# Side-chain swaps in a minibinder against an EFTu/EF1A C-terminal domain protein

An arginine on a loop of the target met the starting binder in three ways: through a salt bridge, through hydrogen bonds to the binder's backbone, and by lying against a proline. The target was a Bacteroidota protein containing a translation elongation factor EFTu/EF1A C-terminal domain. The 73-residue minibinder engaged it mainly through its second helix, a long loop and its second strand. All structures and binding effects described here were computed, not measured.

Target sequence: METKQADFIATLTYRTKEQGGRKTAAVSGYRPQVKFDFDEMQTSGQQTFIDRKLVFPGDTVDAEIKIIAVEYFENKLTEGMEFKFMEGPTTIGTGKIKHILNERLKKASR

Starting binder: NGVWVWVNSLARARRLLRRMIRERASPESIRAMRAFIRDMERVQREDAAEGLDPEQFRGDRPPPSIRMRIRPR

Predicted complex (target, then binder):
């Protein structure tokens, strides 16, 4: 992976249409809200899919994620941490952090 | 304690930041709003450079938004 402005790489699992997910495919640039369990705060997180152009409901895909207001999450994220991505109140899918690229986000370890 | 806000507009974010400073919102709340404004300005420039018109493409690329709590100092 080239040096980019992305904050982390995550494995994303899109809900099926029957589970209440999207009805149509998503393309890179999709930026639903991201919500972590440790806070009710939500902010836009842009998805850039790795190794494909389209992601369909029900798919699992790796993606680069760039979140808005990144300073809010400084020292709060860990690899393996799970999150939801949402359109308004509707959960569209879930993600699991695979690699943190923006070192500022890493929770301090001792 | 605090007030929840949902913000998806630069104009509203800027007005809210001024009010937050005047009313002495917590440093953490102010820092988050400043970061949101900076990133929204950047994303708007990036979208414009790709030829995206915010008025036309609201599905997959709505304006950036933040839902956050504004806490008092």
């Amino acid at each position: 992976m080239e040096t980019k402005q992305a904050d982390f790489i995550a494995t994303l699992t899109y809900r099926t249409k029957e589970q209440g997910g999207r009805k149509t495919a998503a393309v890179s640039g999709y930026r639903p809200q991201v919500k972590f369990d440790f806070d009710e705060m939500q902010t836009s997180g842009q998805q850039t899919f790795i190794d494909r152009k389209l992601v369909f409901p029900g798919d699992t895909v790796d993606a680069e994620i760039k979140i808005i207001a990144v300073e809010y999450f400084e020292n709060k994220l860990t690899e393996g941490m799970e999150f939801k991505f949402m359109e308004g109140p509707t959960t569209i899918g879930t993600g699991k952090i695979k690699h943190i690229l923006n070192e500022r986000l890493k929770k301090a370890s001792r | 304690n605090g007030v929840w806000v949902w913000v998806n507009s630069l104009a509203r974010a800027r007005r809210l930041l001024r009010r937050m400073i005047r009313e002495r919102a917590s440093p953490e709340s102010i820092r988050a709003m400043r970061a949101f404004i900076r990133d929204m300005e950047r994303v708007q420039r990036e979208d414009a450079a790709e030829g995206l018109d915010p008025e036309q493409f609201r599905g997959d690329r709505p304006p950036p938004s933040i839902r956050m709590r504004i806490r008092p100092r």

Each design was made from, and compared with, the best design so far. Swaps were carried forward only where stated.

## Arg42Lys + Asp60Gly

With Arg42Lys + Asp60Gly, the binder was predicted to bind far more weakly. Its helical Arg42 had sat near the like-charged target Lys66, while its loop residue Asp60 had formed a salt bridge with target Arg22 and touched Tyr30. No reliable complex emerged. Lysine preserves charge, whereas glycine removes a carboxylate and loosens the backbone, making Asp60Gly the likelier cause, though it was not isolated.

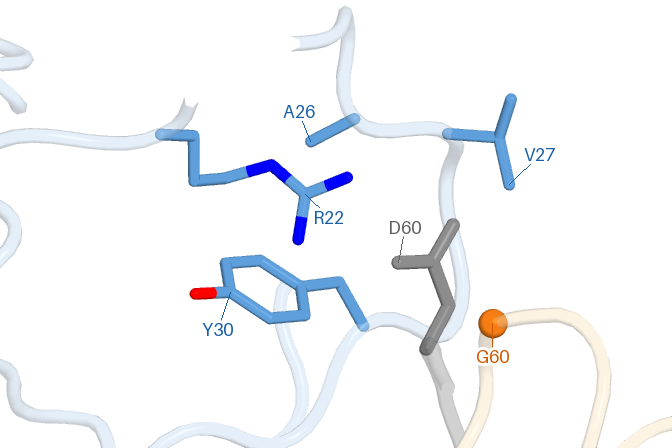
Asp60Gly near target Arg22, Val27 and Tyr30, with the old side chain gray, the new residue orange and target residues blue. Only one of the repeated predictions is pictured each time, with dashes for its possible hydrogen bonds; only those that persist from model to model count as bonds in the text.

## Ala35Tyr + Asp39Val

The helix swaps Ala35Tyr + Asp39Val also gave much weaker predicted binding. Binder Ala35 had rested against target Ala69 and Glu71, and binder Asp39 had hydrogen-bonded to the Ala69 backbone. The variant could not be placed with confidence. Tyrosine may have been too bulky, and valine's side chain cannot form that bond.

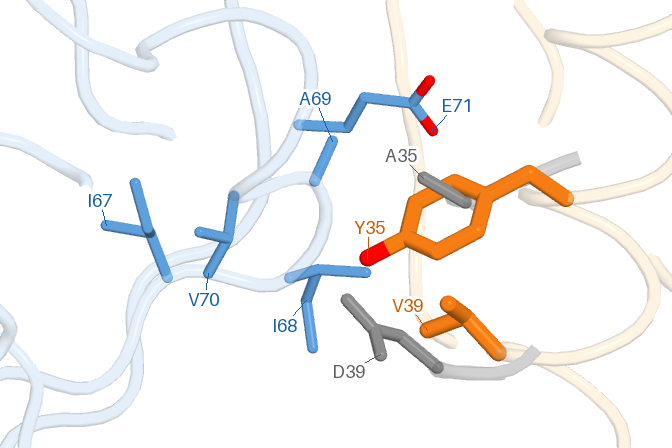
Ala35Tyr + Asp39Val beside target Ile68, Ala69, Val70 and Glu71.

## Pro62Tyr

The Pro62Tyr design was predicted to bind more tightly and became the best design so far. This loop position kept its backbone hydrogen bond to target Arg31 and now also lay against target Tyr30. Nearby, binder Asp60 gained a hydrogen bond to the target's Val27 backbone. The added aromatic surface plausibly seated the loop better.

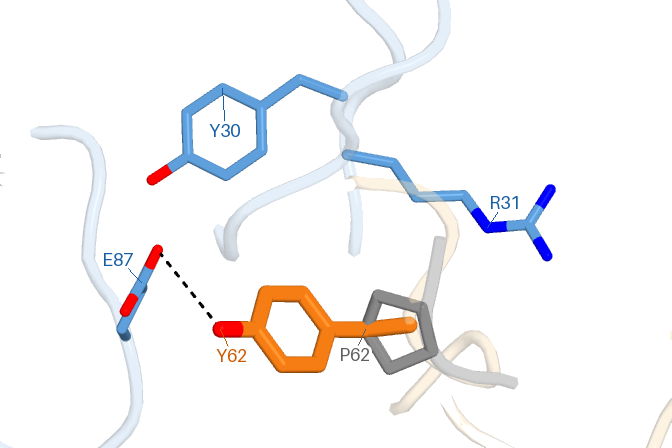
Pro62Tyr with target Tyr30, Arg31 and Glu87.

## Tyr62Pro + Arg67Tyr

Predicted binding was about the same after Tyr62Pro + Arg67Tyr. Restoring proline removed that position's contact with target Tyr30. On the binder's strand, Tyr67 touched target Gln42 and paired with its backbone, as arginine had. The second swap may have offset the first, but the contacts did not show how.

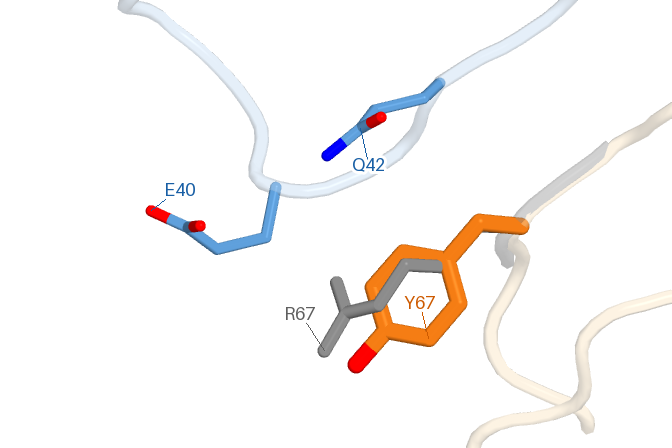
Arg67Tyr beside target Glu40 and Gln42.

## Arg67Thr

Arg67Thr tightened predicted binding and was carried forward with Tyr62. Threonine gave up arginine's packing against target Gln42, kept the backbone pairing and added a hydrogen bond to target Gln33. Its short, branched side chain favors strands, so both shape and hydroxyl may have helped.

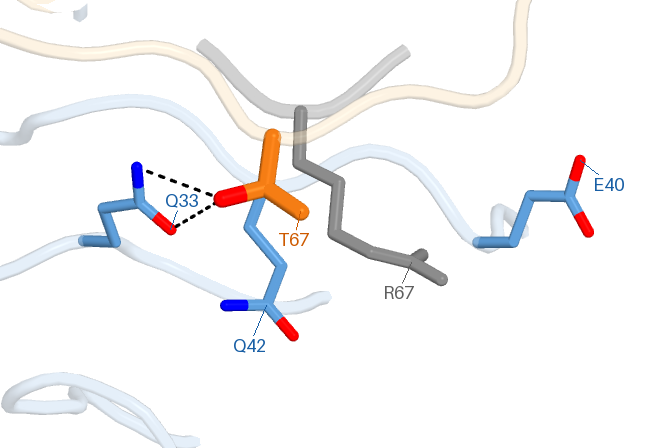
Arg67Thr with target Gln33, Glu40 and Gln42.

## Asp60Pro + Thr67Arg

The design carrying Asp60Pro + Thr67Arg was predicted to bind far more weakly. Binder Pro60 still touched target Val27 but lacked aspartate's hydrogen bond to that backbone and its salt bridge to target Arg22. Binder Arg67 traded the bond to target Gln33 for one to the Glu40 backbone. Undoing the threonine gain probably compounded the loss of the loop's polar anchor.

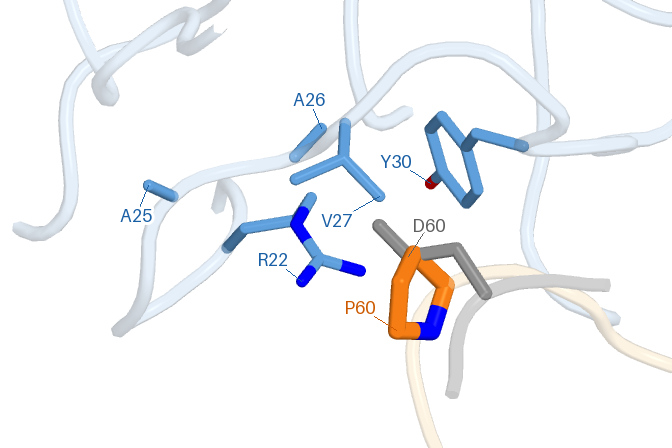
Asp60Pro near target Arg22, Val27 and Tyr30.

## Pro64Leu

Pro64Leu left predicted binding essentially unchanged. Like proline, leucine at this loop position lay against target Arg31 and Ile68, and it also reached Ser44. Either nonpolar side chain seemed sufficient to cover the patch.

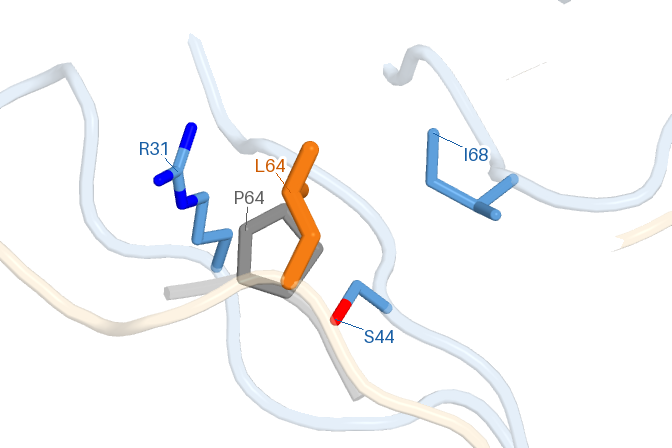
Pro64Leu among target Arg31, Ser44 and Ile68.

## Thr67Tyr

With Thr67Tyr, the binder was predicted to bind more weakly. Backbone pairing with target Gln42 survived, but packing against that residue replaced the hydrogen bond to target Gln33. Tyrosine thus behaved much like the original arginine, suggesting that a short polar side chain suited this position better than a large one.

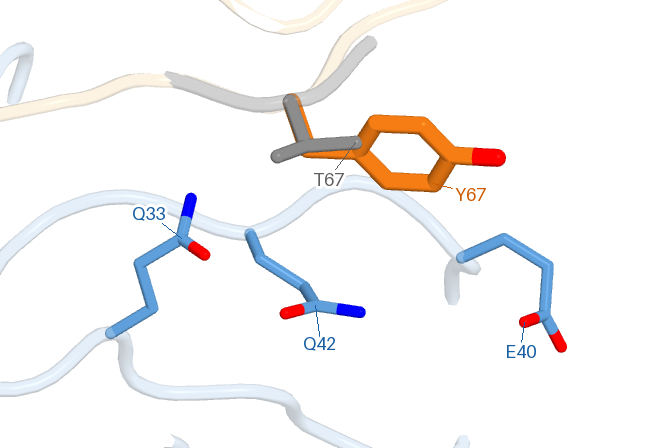
Thr67Tyr with target Gln33, Glu40 and Gln42.

## Ala32Leu + Phe57Gln

Ala32Leu + Phe57Gln made little difference to predicted binding. On the helix, Leu32 kept alanine's contact with target Tyr72 and reached target Met41, which binder Met68 no longer touched. One nonpolar contact may simply have replaced another. Binder loop position 57 had no lasting target contact before or after.

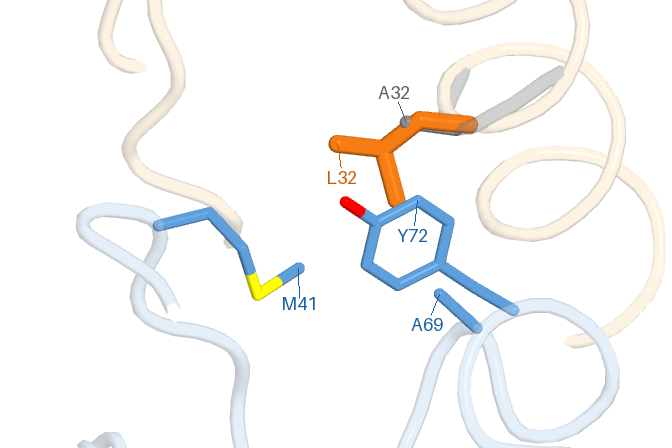
Ala32Leu near target Met41, Ala69 and Tyr72.

## Arg42Glu

The Arg42Glu design was predicted to bind about as tightly as its parent. The swap removed a positive charge near target Lys66, but glutamate only grazed that lysine. No salt bridge formed, which may explain why reversing the charge brought no gain.

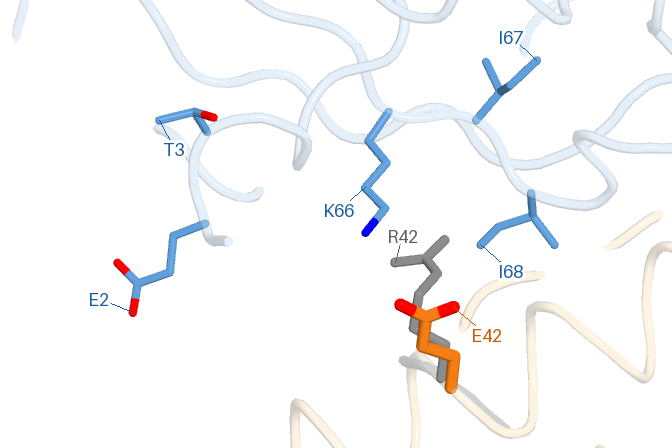
Arg42Glu near target Glu2, Lys66 and Ile68.

## Ser65Ile

Predicted binding fell sharply with Ser65Ile. This strand serine had hydrogen-bonded to target Gln33 through both side chain and backbone. Isoleucine retained the backbone bonds to target Ser44 but merely rested against Gln33. A bulky hydrocarbon probably left the glutamine's amide short of polar partners.

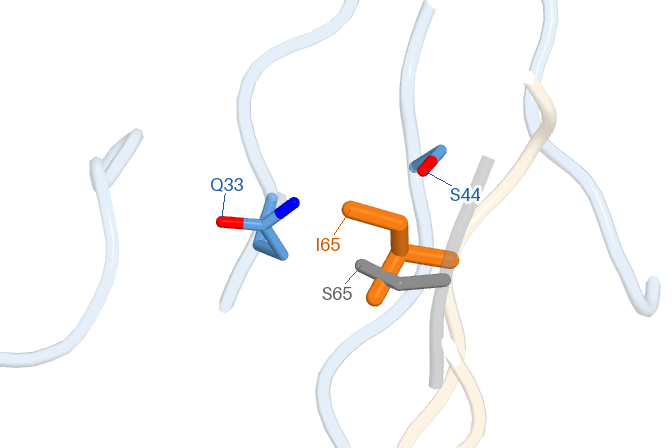
Ser65Ile beside target Gln33 and Ser44.

## Val43Leu

Val43Leu had no appreciable effect on predicted binding. Valine at this helix position had only brushed target Arg31 and Ile68, and leucine brushed Arg31 alone. Neither appeared to contribute much to the interface.

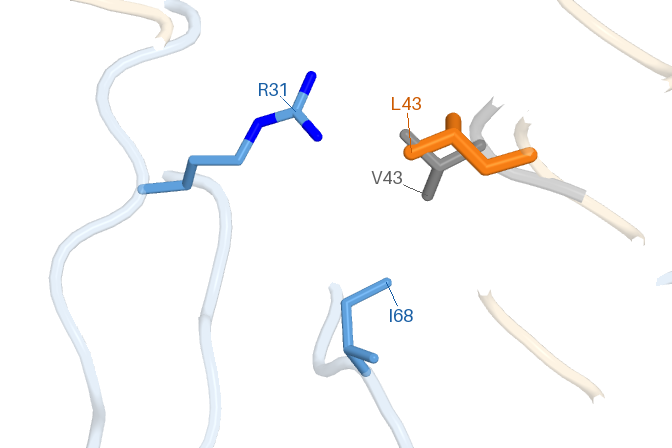
Val43Leu near target Arg31 and Ile68.

## Arg61Tyr

After Arg61Tyr, predicted binding stayed about level. The binder's loop arginine had lain against target Arg31 despite their shared charge, whereas tyrosine made no persistent contact. Relief of repulsion and loss of packing may have cancelled out.

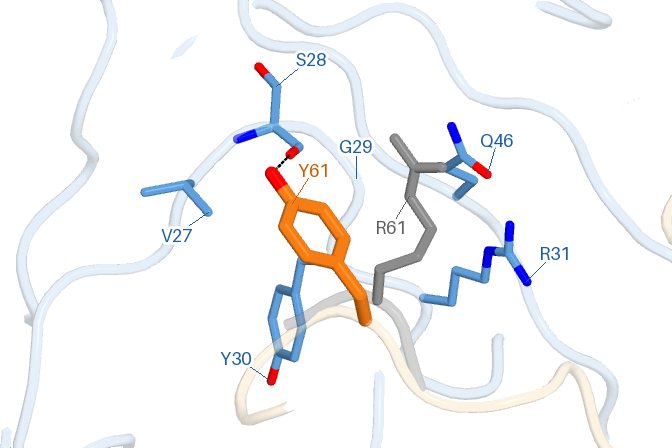
Arg61Tyr near target Gly29, Tyr30, Arg31 and Gln46.

## Arg45Tyr + Pro63Glu

The pair Arg45Tyr + Pro63Glu was predicted to be roughly neutral for binding. Tyrosine on the helix lost arginine's salt bridge to target Glu2, and glutamate in the loop made only a glancing contact with target Ser44, where proline had had no steady partner. The Glu2 bridge seemed dispensable, at least in this combination.

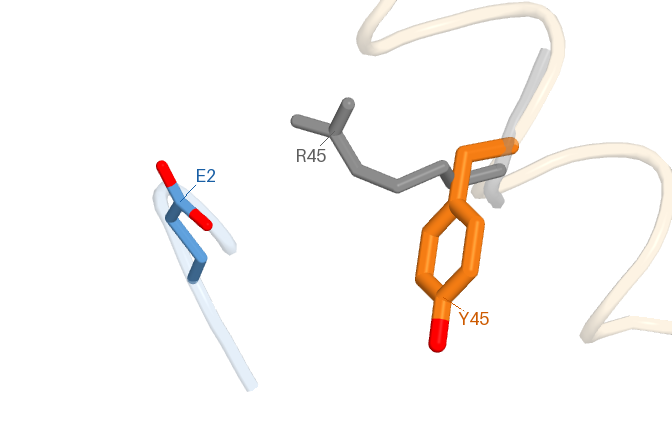
Arg45Tyr with target Glu2.

## Glu28Lys + Asp47Glu

With Glu28Lys + Asp47Glu, the binder was predicted to bind more tightly, and both helix swaps were kept. Binder Glu28 had hydrogen-bonded to target Tyr72 but sat near the negative target Asp39. Lysine formed a salt bridge with that aspartate and lay against Tyr72. Binder Glu47 preserved the existing bridge to target Arg31. Turning repulsion into attraction was a plausible explanation, although neither swap was tested alone.

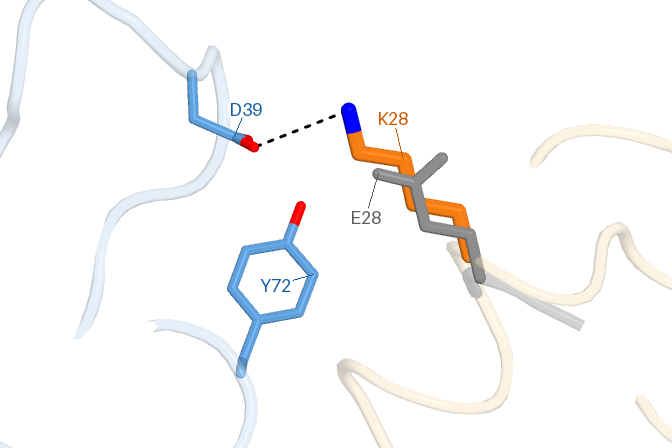
Glu28Lys beside target Asp39 and Tyr72.

## Ala32Leu

Ala32Leu, now made alone, was predicted to weaken binding greatly. Leucine again added target Met41 to alanine's contact with Tyr72, but the salt bridges from binder Lys28 to target Asp39 and from binder Arg45 to target Glu2 disappeared. The extra bulk may have shifted the helix. The earlier design that tolerated leucine had no Lys28 bridge to lose, though it also differed at binder positions 47 and 57.

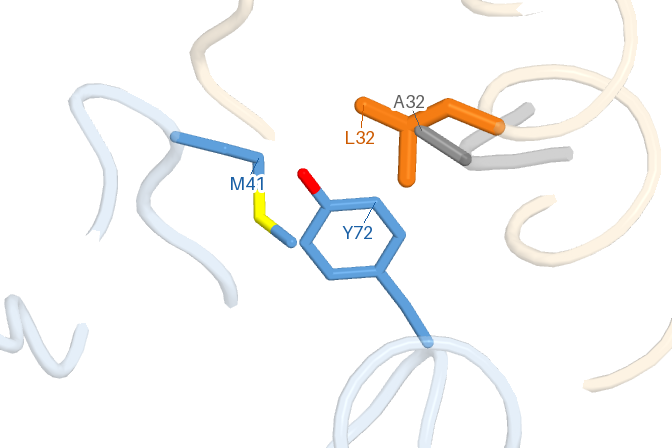
Ala32Leu with target Met41 and Tyr72.

## Ile66Arg + Arg71Leu

The Ile66Arg + Arg71Leu design was predicted to bind much more weakly. Binder Ile66 had packed against target Met41 from the strand, and binder Arg71 in the following loop had formed a salt bridge with target Glu40. No dependable bound arrangement was found. Placing a charge against methionine, removing the bridge, or both could have been responsible.

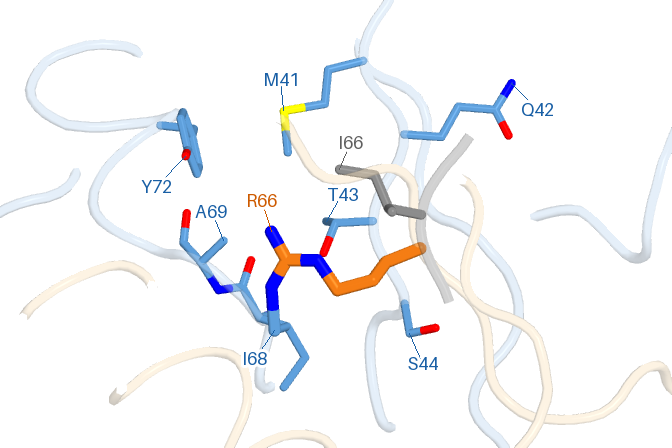
Ile66Arg near target Met41, Thr43, Ile68 and Tyr72.

## Glu28Lys + Asp47Glu + Pro62Tyr + Arg67Thr

The best design overall carried these four swaps and was predicted to bind far more tightly than the starting binder, with a confidently modelled interface.

Final binder: NGVWVWVNSLARARRLLRRMIRERASPKSIRAMRAFIRDMERVQREEAAEGLDPEQFRGDRYPPSITMRIRPR

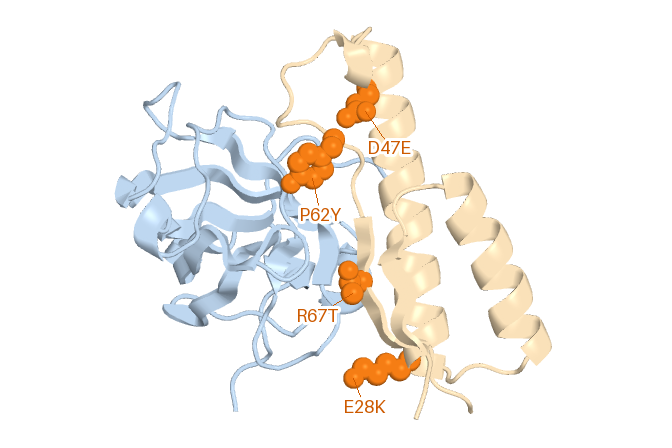
The whole final complex, with the target pale blue, the binder pale orange and side chains that differ from the start as orange spheres.

## What the target asked of a binder

Along the binder's strand, the predictions favored backbone pairing with target Gln42 and Ser44, with small hydroxyl side chains at positions 65 and 67 hydrogen-bonding to target Gln33. In the loop, they favored an aromatic residue at 62 against target Tyr30. Evidence from paired swaps also pointed to aspartate at 60 for target Arg22, a nonpolar residue at 66 for target Met41 and a positive one at 71 for target Glu40.

On the helix, the favored design set lysine at 28 opposite target Asp39 and an acidic residue at 47 opposite target Arg31. It kept alanines at 32 and 35 against target Tyr72, and binder Asp39 bonded to the backbone of target Ala69 and Val70.

The predictions argued against bulk at binder positions 65 and 67, and at 32 in the final helix. Less directly, they argued against enlarging 35 or removing the binder's carboxylates at 39 and 60. Swaps at 43, 45, 57, 61, 63 and 64, like charge reversal at 42, were tolerated but brought no predicted gain.